Variants of a minibinder against a putative pre-16S rRNA nuclease

Our target is the putative pre-16S rRNA nuclease from Albidiferax ferrireducens.

Here is its sequence: MPLPLQPMPEPLIKPLADAAPGENPVHVAANLQTFLALDFGLKRTGFAVGNRLLRTAQPQGTIAAEGDARFVKIALQLKEWQPDALVVGVPFHPDGAAHENTLRARRFARQLQGRFKLPVFEVDERYTTTEALGRGARDADAMAACIILEQFLRSI

And here is the starting minibinder, 66 residues long: MSEEEREEIREAIEYEKALIRIINLQIAGLRAGGLSPADRKLIRRLKKMRAASRRMIARLRRMLAQ

Structure prediction before any mutation:
Amino acid sequence: MPLPLQPMPEPLIKPLADAAPGENPVHVAANLQTFLALDFGLKRTGFAVGNRLLRTAQPQGTIAAEGDARFVKIALQLKEWQPDALVVGVPFHPDGAAHENTLRARRFARQLQGRFKLPVFEVDERYTTTEALGRGARDADAMAACIILEQFLRSI
Amino acid sequence: MSEEEREEIREAIEYEKALIRIINLQIAGLRAGGLSPADRKLIRRLKKMRAASRRMIARLRRMLAQ
């Protein structure tokens, strides 16, 4: 399924979204402009990069590694892309209850923060759409990371 | 490869071309606005994303040629 030109140029001046009563938007400092998202899996971790001005992301690849080797490969991507912050997808049961992969993804996010000294933001994967998966990408893990990042960019 | 899959690849190419056009507009806007050090850093990152789109287009075109 093709995705036509979706990231339309936005006006350069947008109202900053303040939290309305009863809303708690993710606070992301304005100087954070470039992001790298990770879709954690036990053996494979997809990644994508995106930019706040574009409000869209690009799937980049999959890191097929575990343990410390995974973080070594992530470090190479951070050196290449020099993002201002990281984004991690966090899966939940449909009713919002945590499960084992929820806990693993959150631990992974904490490890990223501790090792790389970058801000790390979490995205609830229950609200990501699968319709962007038809964009011709052959790397489903990288595309999943891209969808996660696009949801994040639209929320900030 | 099916004709449906080929159409999906062609549309992916057009999406990447559109993203490149948007990136070019954003770079031009940043340059016109009094190119601060933060703007220069952002332009370098936008250029990397543009290069990634160009590589994706090349890959997708190779897939169509098979």

All the structures and binding effects that follow are computed, and it would take experiments to confirm them.

We begin with Met49Leu, in the binder's second helix. The methionine rests against Gly50, Leu54, Gln58 and Trp81 of the target and makes a backbone hydrogen bond to Gln58. The change is predicted to hurt binding, so the starting design remains the running best. The mutant cannot be placed reliably on the target, but perhaps a shorter, branched leucine fits this surface less well than flexible methionine.

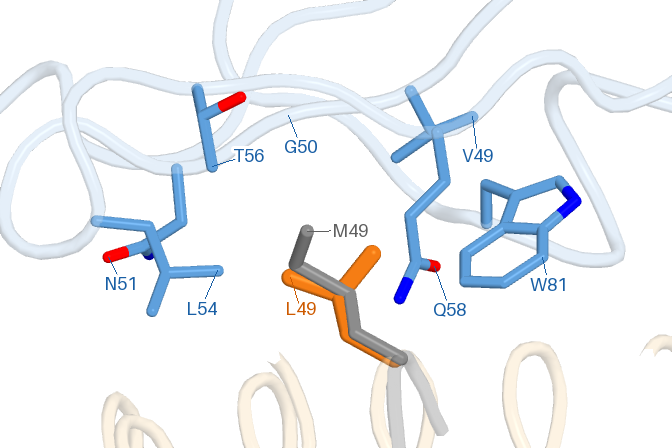
Met49Leu near target Gly50, Leu54, Gln58 and Trp81, with the old side chain gray, the new one orange and the target's residues blue. Only one of the repeated predictions is pictured each time, with dashes for its possible hydrogen bonds; a bond that most other predictions lack is treated as absent in the text.

In the first helix, Tyr15Val replaces a tyrosine that hydrogen-bonds to target Thr56 and leans on target Arg135. What happens to predicted binding is that it stays about level, and we keep tyrosine. Valine only grazes Arg135, and binder Leu42 loses touch with target Leu53. Apparently the tyrosine's contacts add little in this design.

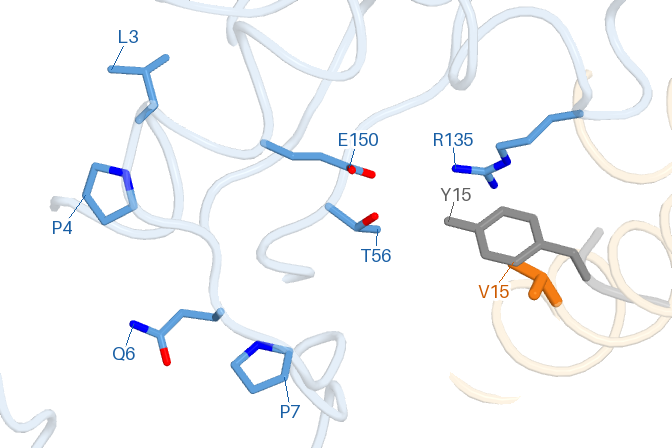
Tyr15Val, with target Thr56, Arg135 and Glu150.

Now take Ser53Asp, in the second helix, where serine hydrogen-bonds to target Gln58. This mutant is expected to bind less strongly, so serine stays. We have no trustworthy structure to inspect. One possibility is that aspartate pays more for shedding water than it recovers from an uncharged glutamine.

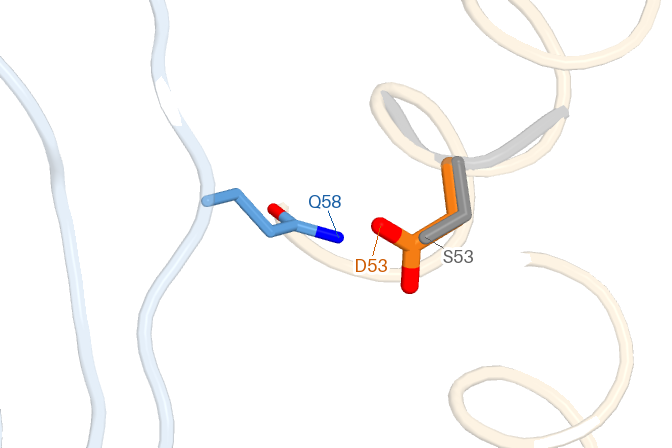
Ser53Asp overlaid on the earlier design's pose, beside target Gln58.

On the same helix, Leu46Lys changes a leucine that sits against target Asn51 and Leu54. The replacement hurts computed binding, and we set it aside. Again the binding geometry is uncertain, though a charged lysine would plausibly be a poorer neighbor for the target's nonpolar Leu54.

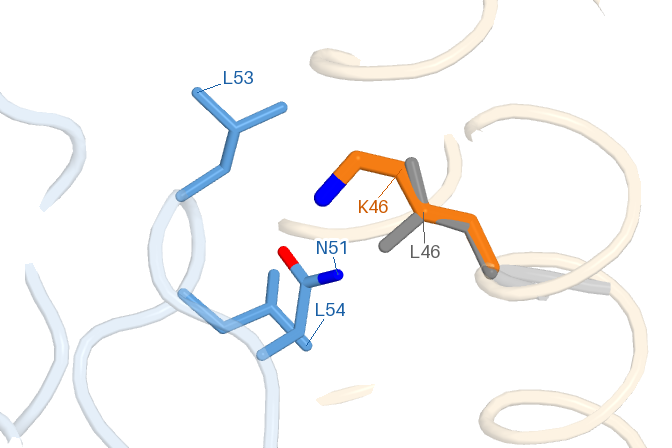
Leu46Lys superimposed on the earlier design's pose, with target Asn51, Leu53 and Leu54.

Glu11Met alters a first-helix glutamate that has no lasting contact with the target. Modelled binding stays roughly where it was, and the running best is unchanged. The mutant has no dependable placement, so we cannot say whether methionine finds a partner.

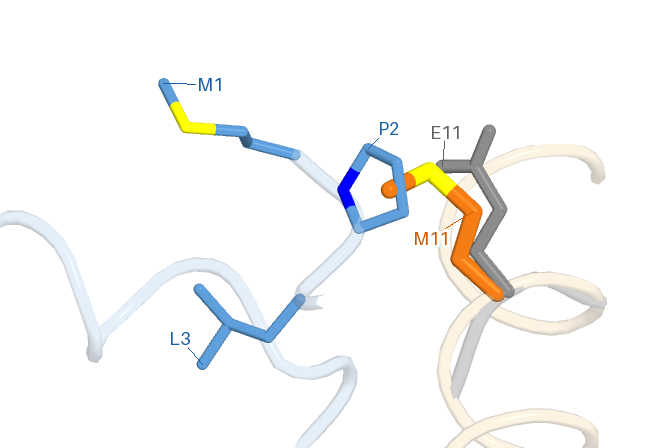
Glu11Met overlaid on the earlier design's pose, near target Met1, Pro2 and Leu3.

Further along that helix comes Ile22Arg. The isoleucine touches Leu5, near the start of the target chain. The mutant is predicted to bind more strongly and becomes the running best. Arginine lies against target Leu54 and hydrogen-bonds to its backbone. A long side chain with a charged tip may suit the edge of this loop, where polar backbone sits beside a nonpolar side chain.

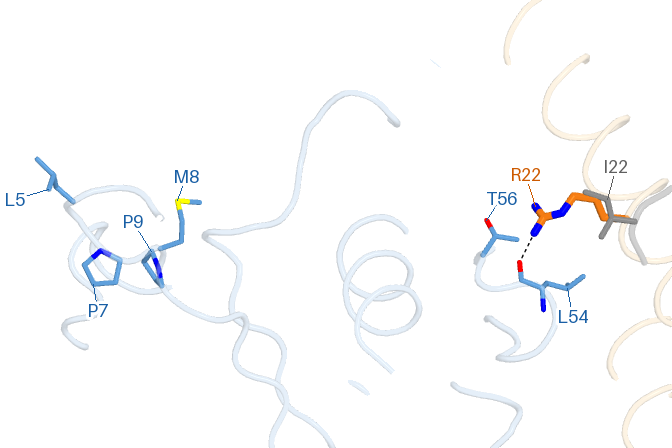
Ile22Arg, with target Leu5, Leu54 and Thr56.

With Arg22 in place, we try Glu8Tyr, early in the first helix, where glutamate forms a salt bridge with target Arg138. The change is computed to hurt binding, so glutamate stays. Tyrosine settles against target Leu133 instead, and binder Arg59 now lies close to Arg138. The likely cost is that an attraction between opposite charges gives way to a repulsion between two positive ones.

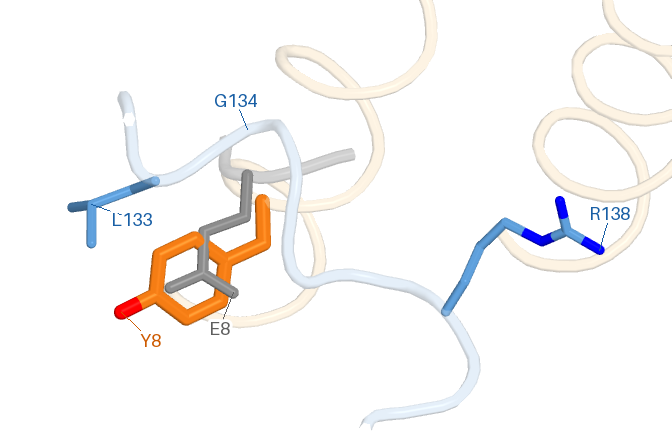
Glu8Tyr, with target Leu133, Gly134 and Arg138.

Next is Met56Phe, at a second-helix methionine that makes no consistent contact with the target. What happens to predicted binding is that it goes up sharply, and Phe56 joins the running best. The ring lies against target Ala137 and Arg138, although binder Tyr15 loses a hydrogen bond to target Glu150. A broad, rigid ring probably gives this loop a steadier surface to rest on than methionine does.

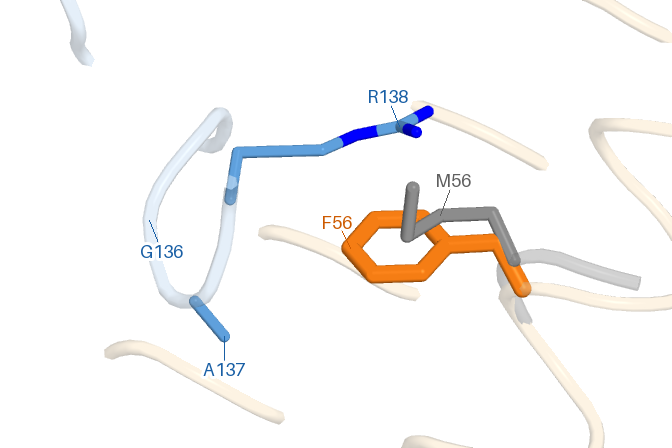
Met56Phe, with target Gly136, Ala137 and Arg138.

Met49Phe makes the same exchange about two turns earlier. In the running best, this methionine touches target Leu54, Gln58 and Trp81, with its backbone hydrogen bond to Gln58. The mutant is expected to bind far less strongly, and we keep methionine. Yet phenylalanine retains those contacts and adds target Val49, Gly50 and Asn51. Elsewhere, binder Leu19 reaches target Thr56 and binder Lys41 pairs with target Asp84, while binder Leu46 and Phe56 lose target Asn51 and Ala137, respectively. The ring may be nudging the rest of the interface out of position. Since leucine also does poorly here, shape seems to matter beyond simple hydrophobicity.

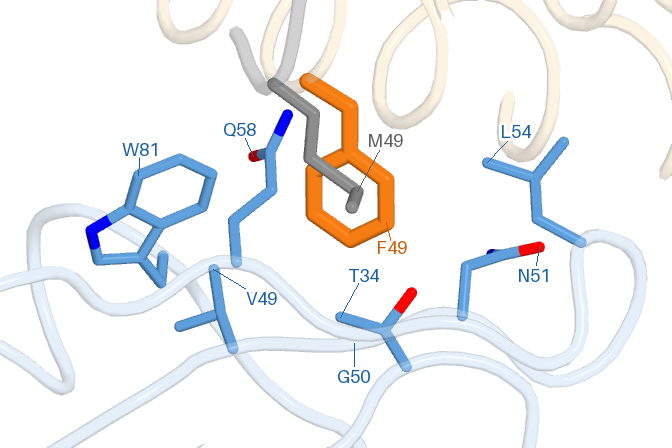
Met49Phe among target Val49, Gly50, Asn51, Leu54, Gln58 and Trp81.

Next door, Lys48Ile replaces a lysine that lies along target Glu80 and Trp81 and forms a salt bridge with Glu80. This change badly hurts modelled binding and is dropped. Isoleucine keeps only the Trp81 contact. Lysine appears to do two jobs, covering the tryptophan with its hydrocarbon stem and meeting the glutamate with its charged tip, and isoleucine can do only the first.

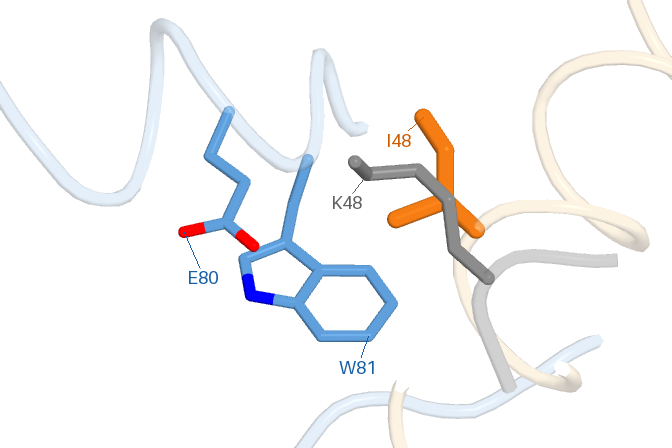
Lys48Ile, with target Glu80 and Trp81.

Arg22Ile restores the starting residue in the first helix, now with Phe56 present. The arginine it replaces hydrogen-bonds to the backbone of target Leu54. Predicted binding falls steeply, so arginine stays. Isoleucine touches target Leu3, while binder Leu42, Leu46 and Phe56 part from target Leu53, Asn51 and Ala137, respectively. This suggests that position 22 influences how the whole binder is seated.

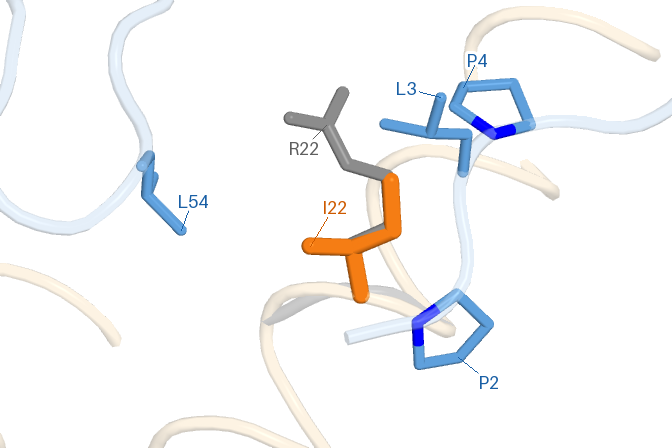
Arg22Ile, with the old binder superimposed on the new pose, near target Leu3 and Leu54.

Back in the second helix, consider Arg45Phe. This arginine touches target Thr34, hydrogen-bonds to the backbone of target Gln82 and forms a salt bridge with target Asp84. The mutant is predicted to bind more strongly, and we carry it forward. Phenylalanine nestles against target Thr34, Val49, Gly50 and Trp81, and binder Lys41 takes over the bridge to Asp84. Binder Tyr15 moves from target Arg135 to Leu133, and binder Leu19 leaves target Gln58. The ring probably helps by covering a largely nonpolar patch while a neighbor supplies the charge.

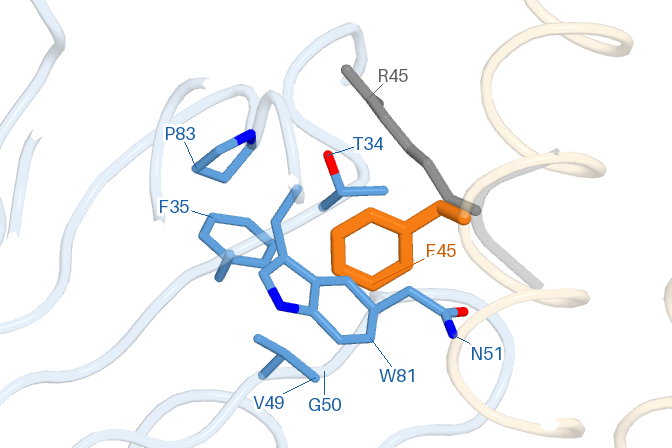
Arg45Phe, with target Thr34, Val49, Gly50 and Trp81.

Ala38Gly, near the start of the second helix, trims an alanine with no persistent target contact. The change is about neutral for computed binding, and alanine remains. Glycine finds no partner either, which may be why. Binder Tyr15 trades target Thr56 and Leu133 for Arg135, and binder Met63 leaves target Ala137, with little apparent net effect.

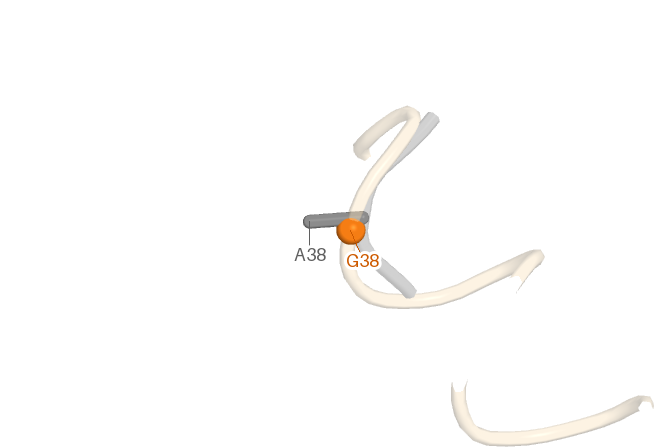
Ala38Gly, with no target residue near enough to be drawn.

Now Glu16Met, in the first helix, where glutamate forms a salt bridge with target Arg138. What happens to modelled binding is that it goes down a long way, so we keep glutamate. Methionine touches target Pro59 and binder Leu19 regains target Gln58, but binder Phe56 loses Arg138 and binder Met63 loses target Ala137. The salt bridge may also serve to hold Arg138 where Phe56 can reach it.

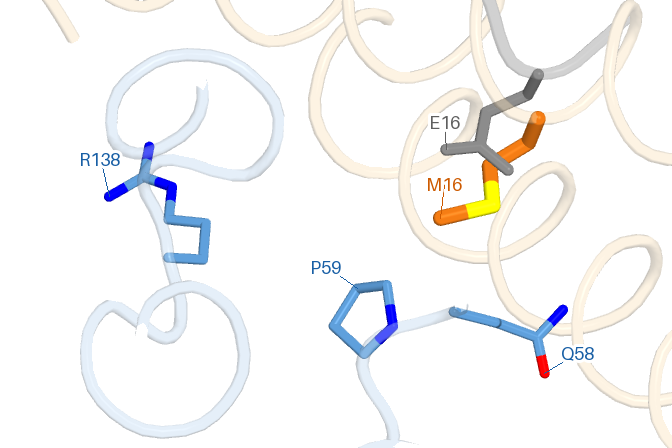
Glu16Met, with target Gln58, Pro59 and Arg138.

Arg59Ile, late in the second helix, replaces an arginine that hydrogen-bonds to the backbone of target Ala137. The mutant is expected to bind about as strongly, and the running best stands. Isoleucine makes no regular contact, and binder Tyr15 shifts from target Leu133 to Arg135. The lost hydrogen bond seems to be worth little, perhaps because water can substitute for it.

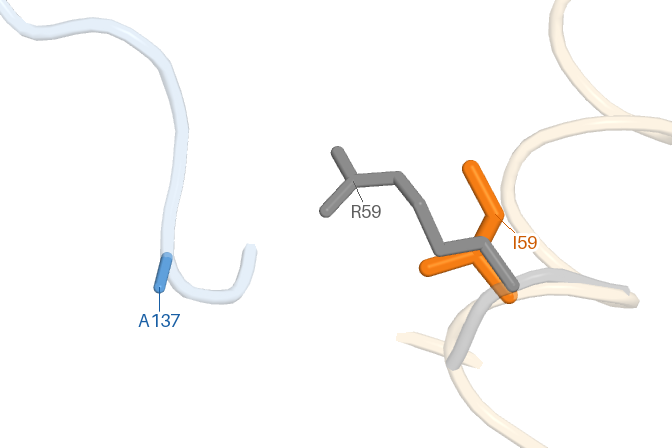
Arg59Ile beside target Ala137.

With Arg22Lys we return to the first-helix arginine and its hydrogen bond to the backbone of target Leu54. This change is predicted to be roughly neutral, and arginine is retained. Lysine merely brushes Leu54. Binder Tyr15 again swaps target Leu133 for Arg135, and binder Met63 leaves target Ala137. So the hydrogen bond alone is unlikely to explain arginine's advantage over isoleucine. The length, flexibility and positive charge it shares with lysine may matter more.

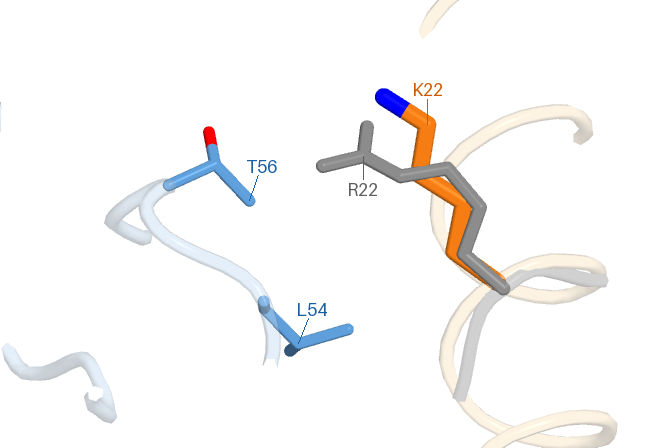
Arg22Lys, with target Leu54 and Thr56.

Glu16Gly revisits the first-helix glutamate paired with target Arg138. Computed binding drops sharply, and glutamate stays. Glycine has no stable contact with the target. Binder Tyr15 gains a hydrogen bond to target Glu150, but binder Ser53, Phe56 and Met63 lose target Gln58, Arg138 and Ala137, respectively. Glycine could be loosening the helix, but methionine favors helices and also fares badly, so the missing negative charge is the likelier common cause.

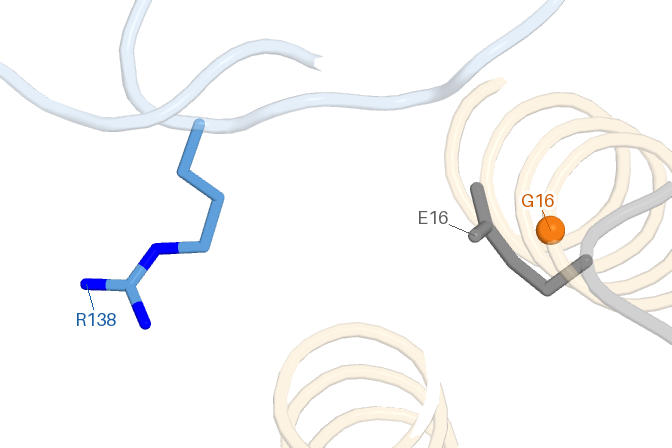
Glu16Gly beside target Arg138.

Also in the first helix, Gln26Gly replaces a glutamine that rests on target Leu53. The mutant is predicted to bind more strongly and becomes the running best. Glycine only skims target Leu53 and Leu54. Binder Tyr15 exchanges target Thr56 and Leu133 for a hydrogen bond and close contact with Arg135, binder Leu19 meets Thr56, and binder Met49 leaves Leu54. Removing the side chain might give the target loop room, but the contacts do not clearly explain the gain.

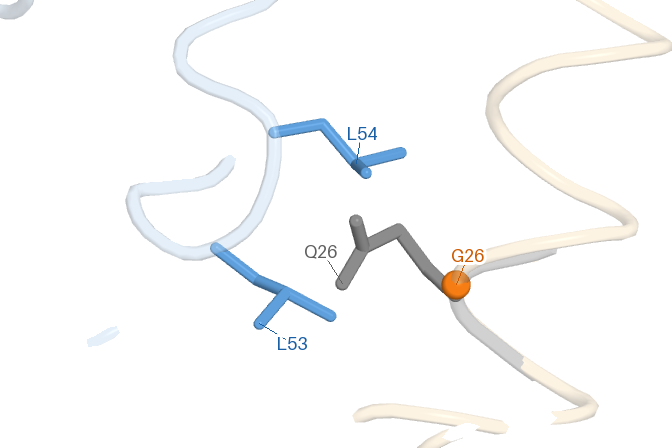
Gln26Gly, with target Leu53 and Leu54.

The best design overall is therefore Ile22Arg + Gln26Gly + Arg45Phe + Met56Phe. It is predicted to bind far more strongly than the starting design, and its interface is modelled with confidence.

Here is its sequence: MSEEEREEIREAIEYEKALIRRINLGIAGLRAGGLSPADRKLIRFLKKMRAASRRFIARLRRMLAQ

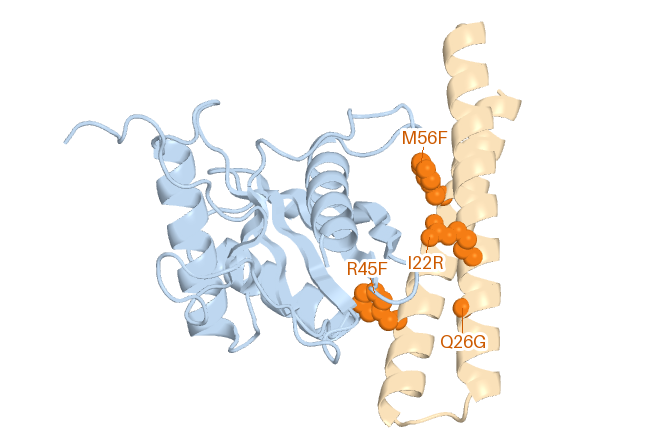
The final complex, with the target pale blue, the binder pale orange and the side chains that differ from the start as orange spheres.

So what does this target want from a binder? Along the binder's second helix, the predictions favor a nonpolar center of the right shape. That means an aromatic Phe45 and a flexible Met49 against target Gly50 and Trp81, with Leu46 beside target Asn51. At the edges of that center, they favor a positive Lys48 for target Glu80 and a small, neutral Ser53 for target Gln58. Binder Lys41 pairs with target Asp84, though no mutant tests it directly.

At the target loop carrying Ala137 and Arg138, the predictions favor an aromatic ring at binder position 56 and a negative charge at 16, with glutamate also preferred to tyrosine at 8. Near target Leu53 and Leu54, they favor a long, positive side chain at binder position 22, either arginine or lysine, and glycine over glutamine at 26. Binder positions 11, 15, 38 and 59 look more forgiving, on the evidence of one replacement each.

The predictions argue against removing the binder's charges at 8, 16, 22 and 48, against lysine at 46 or aspartate at 53, and against a branched or aromatic substitute for Met49, even one that touches more of the target.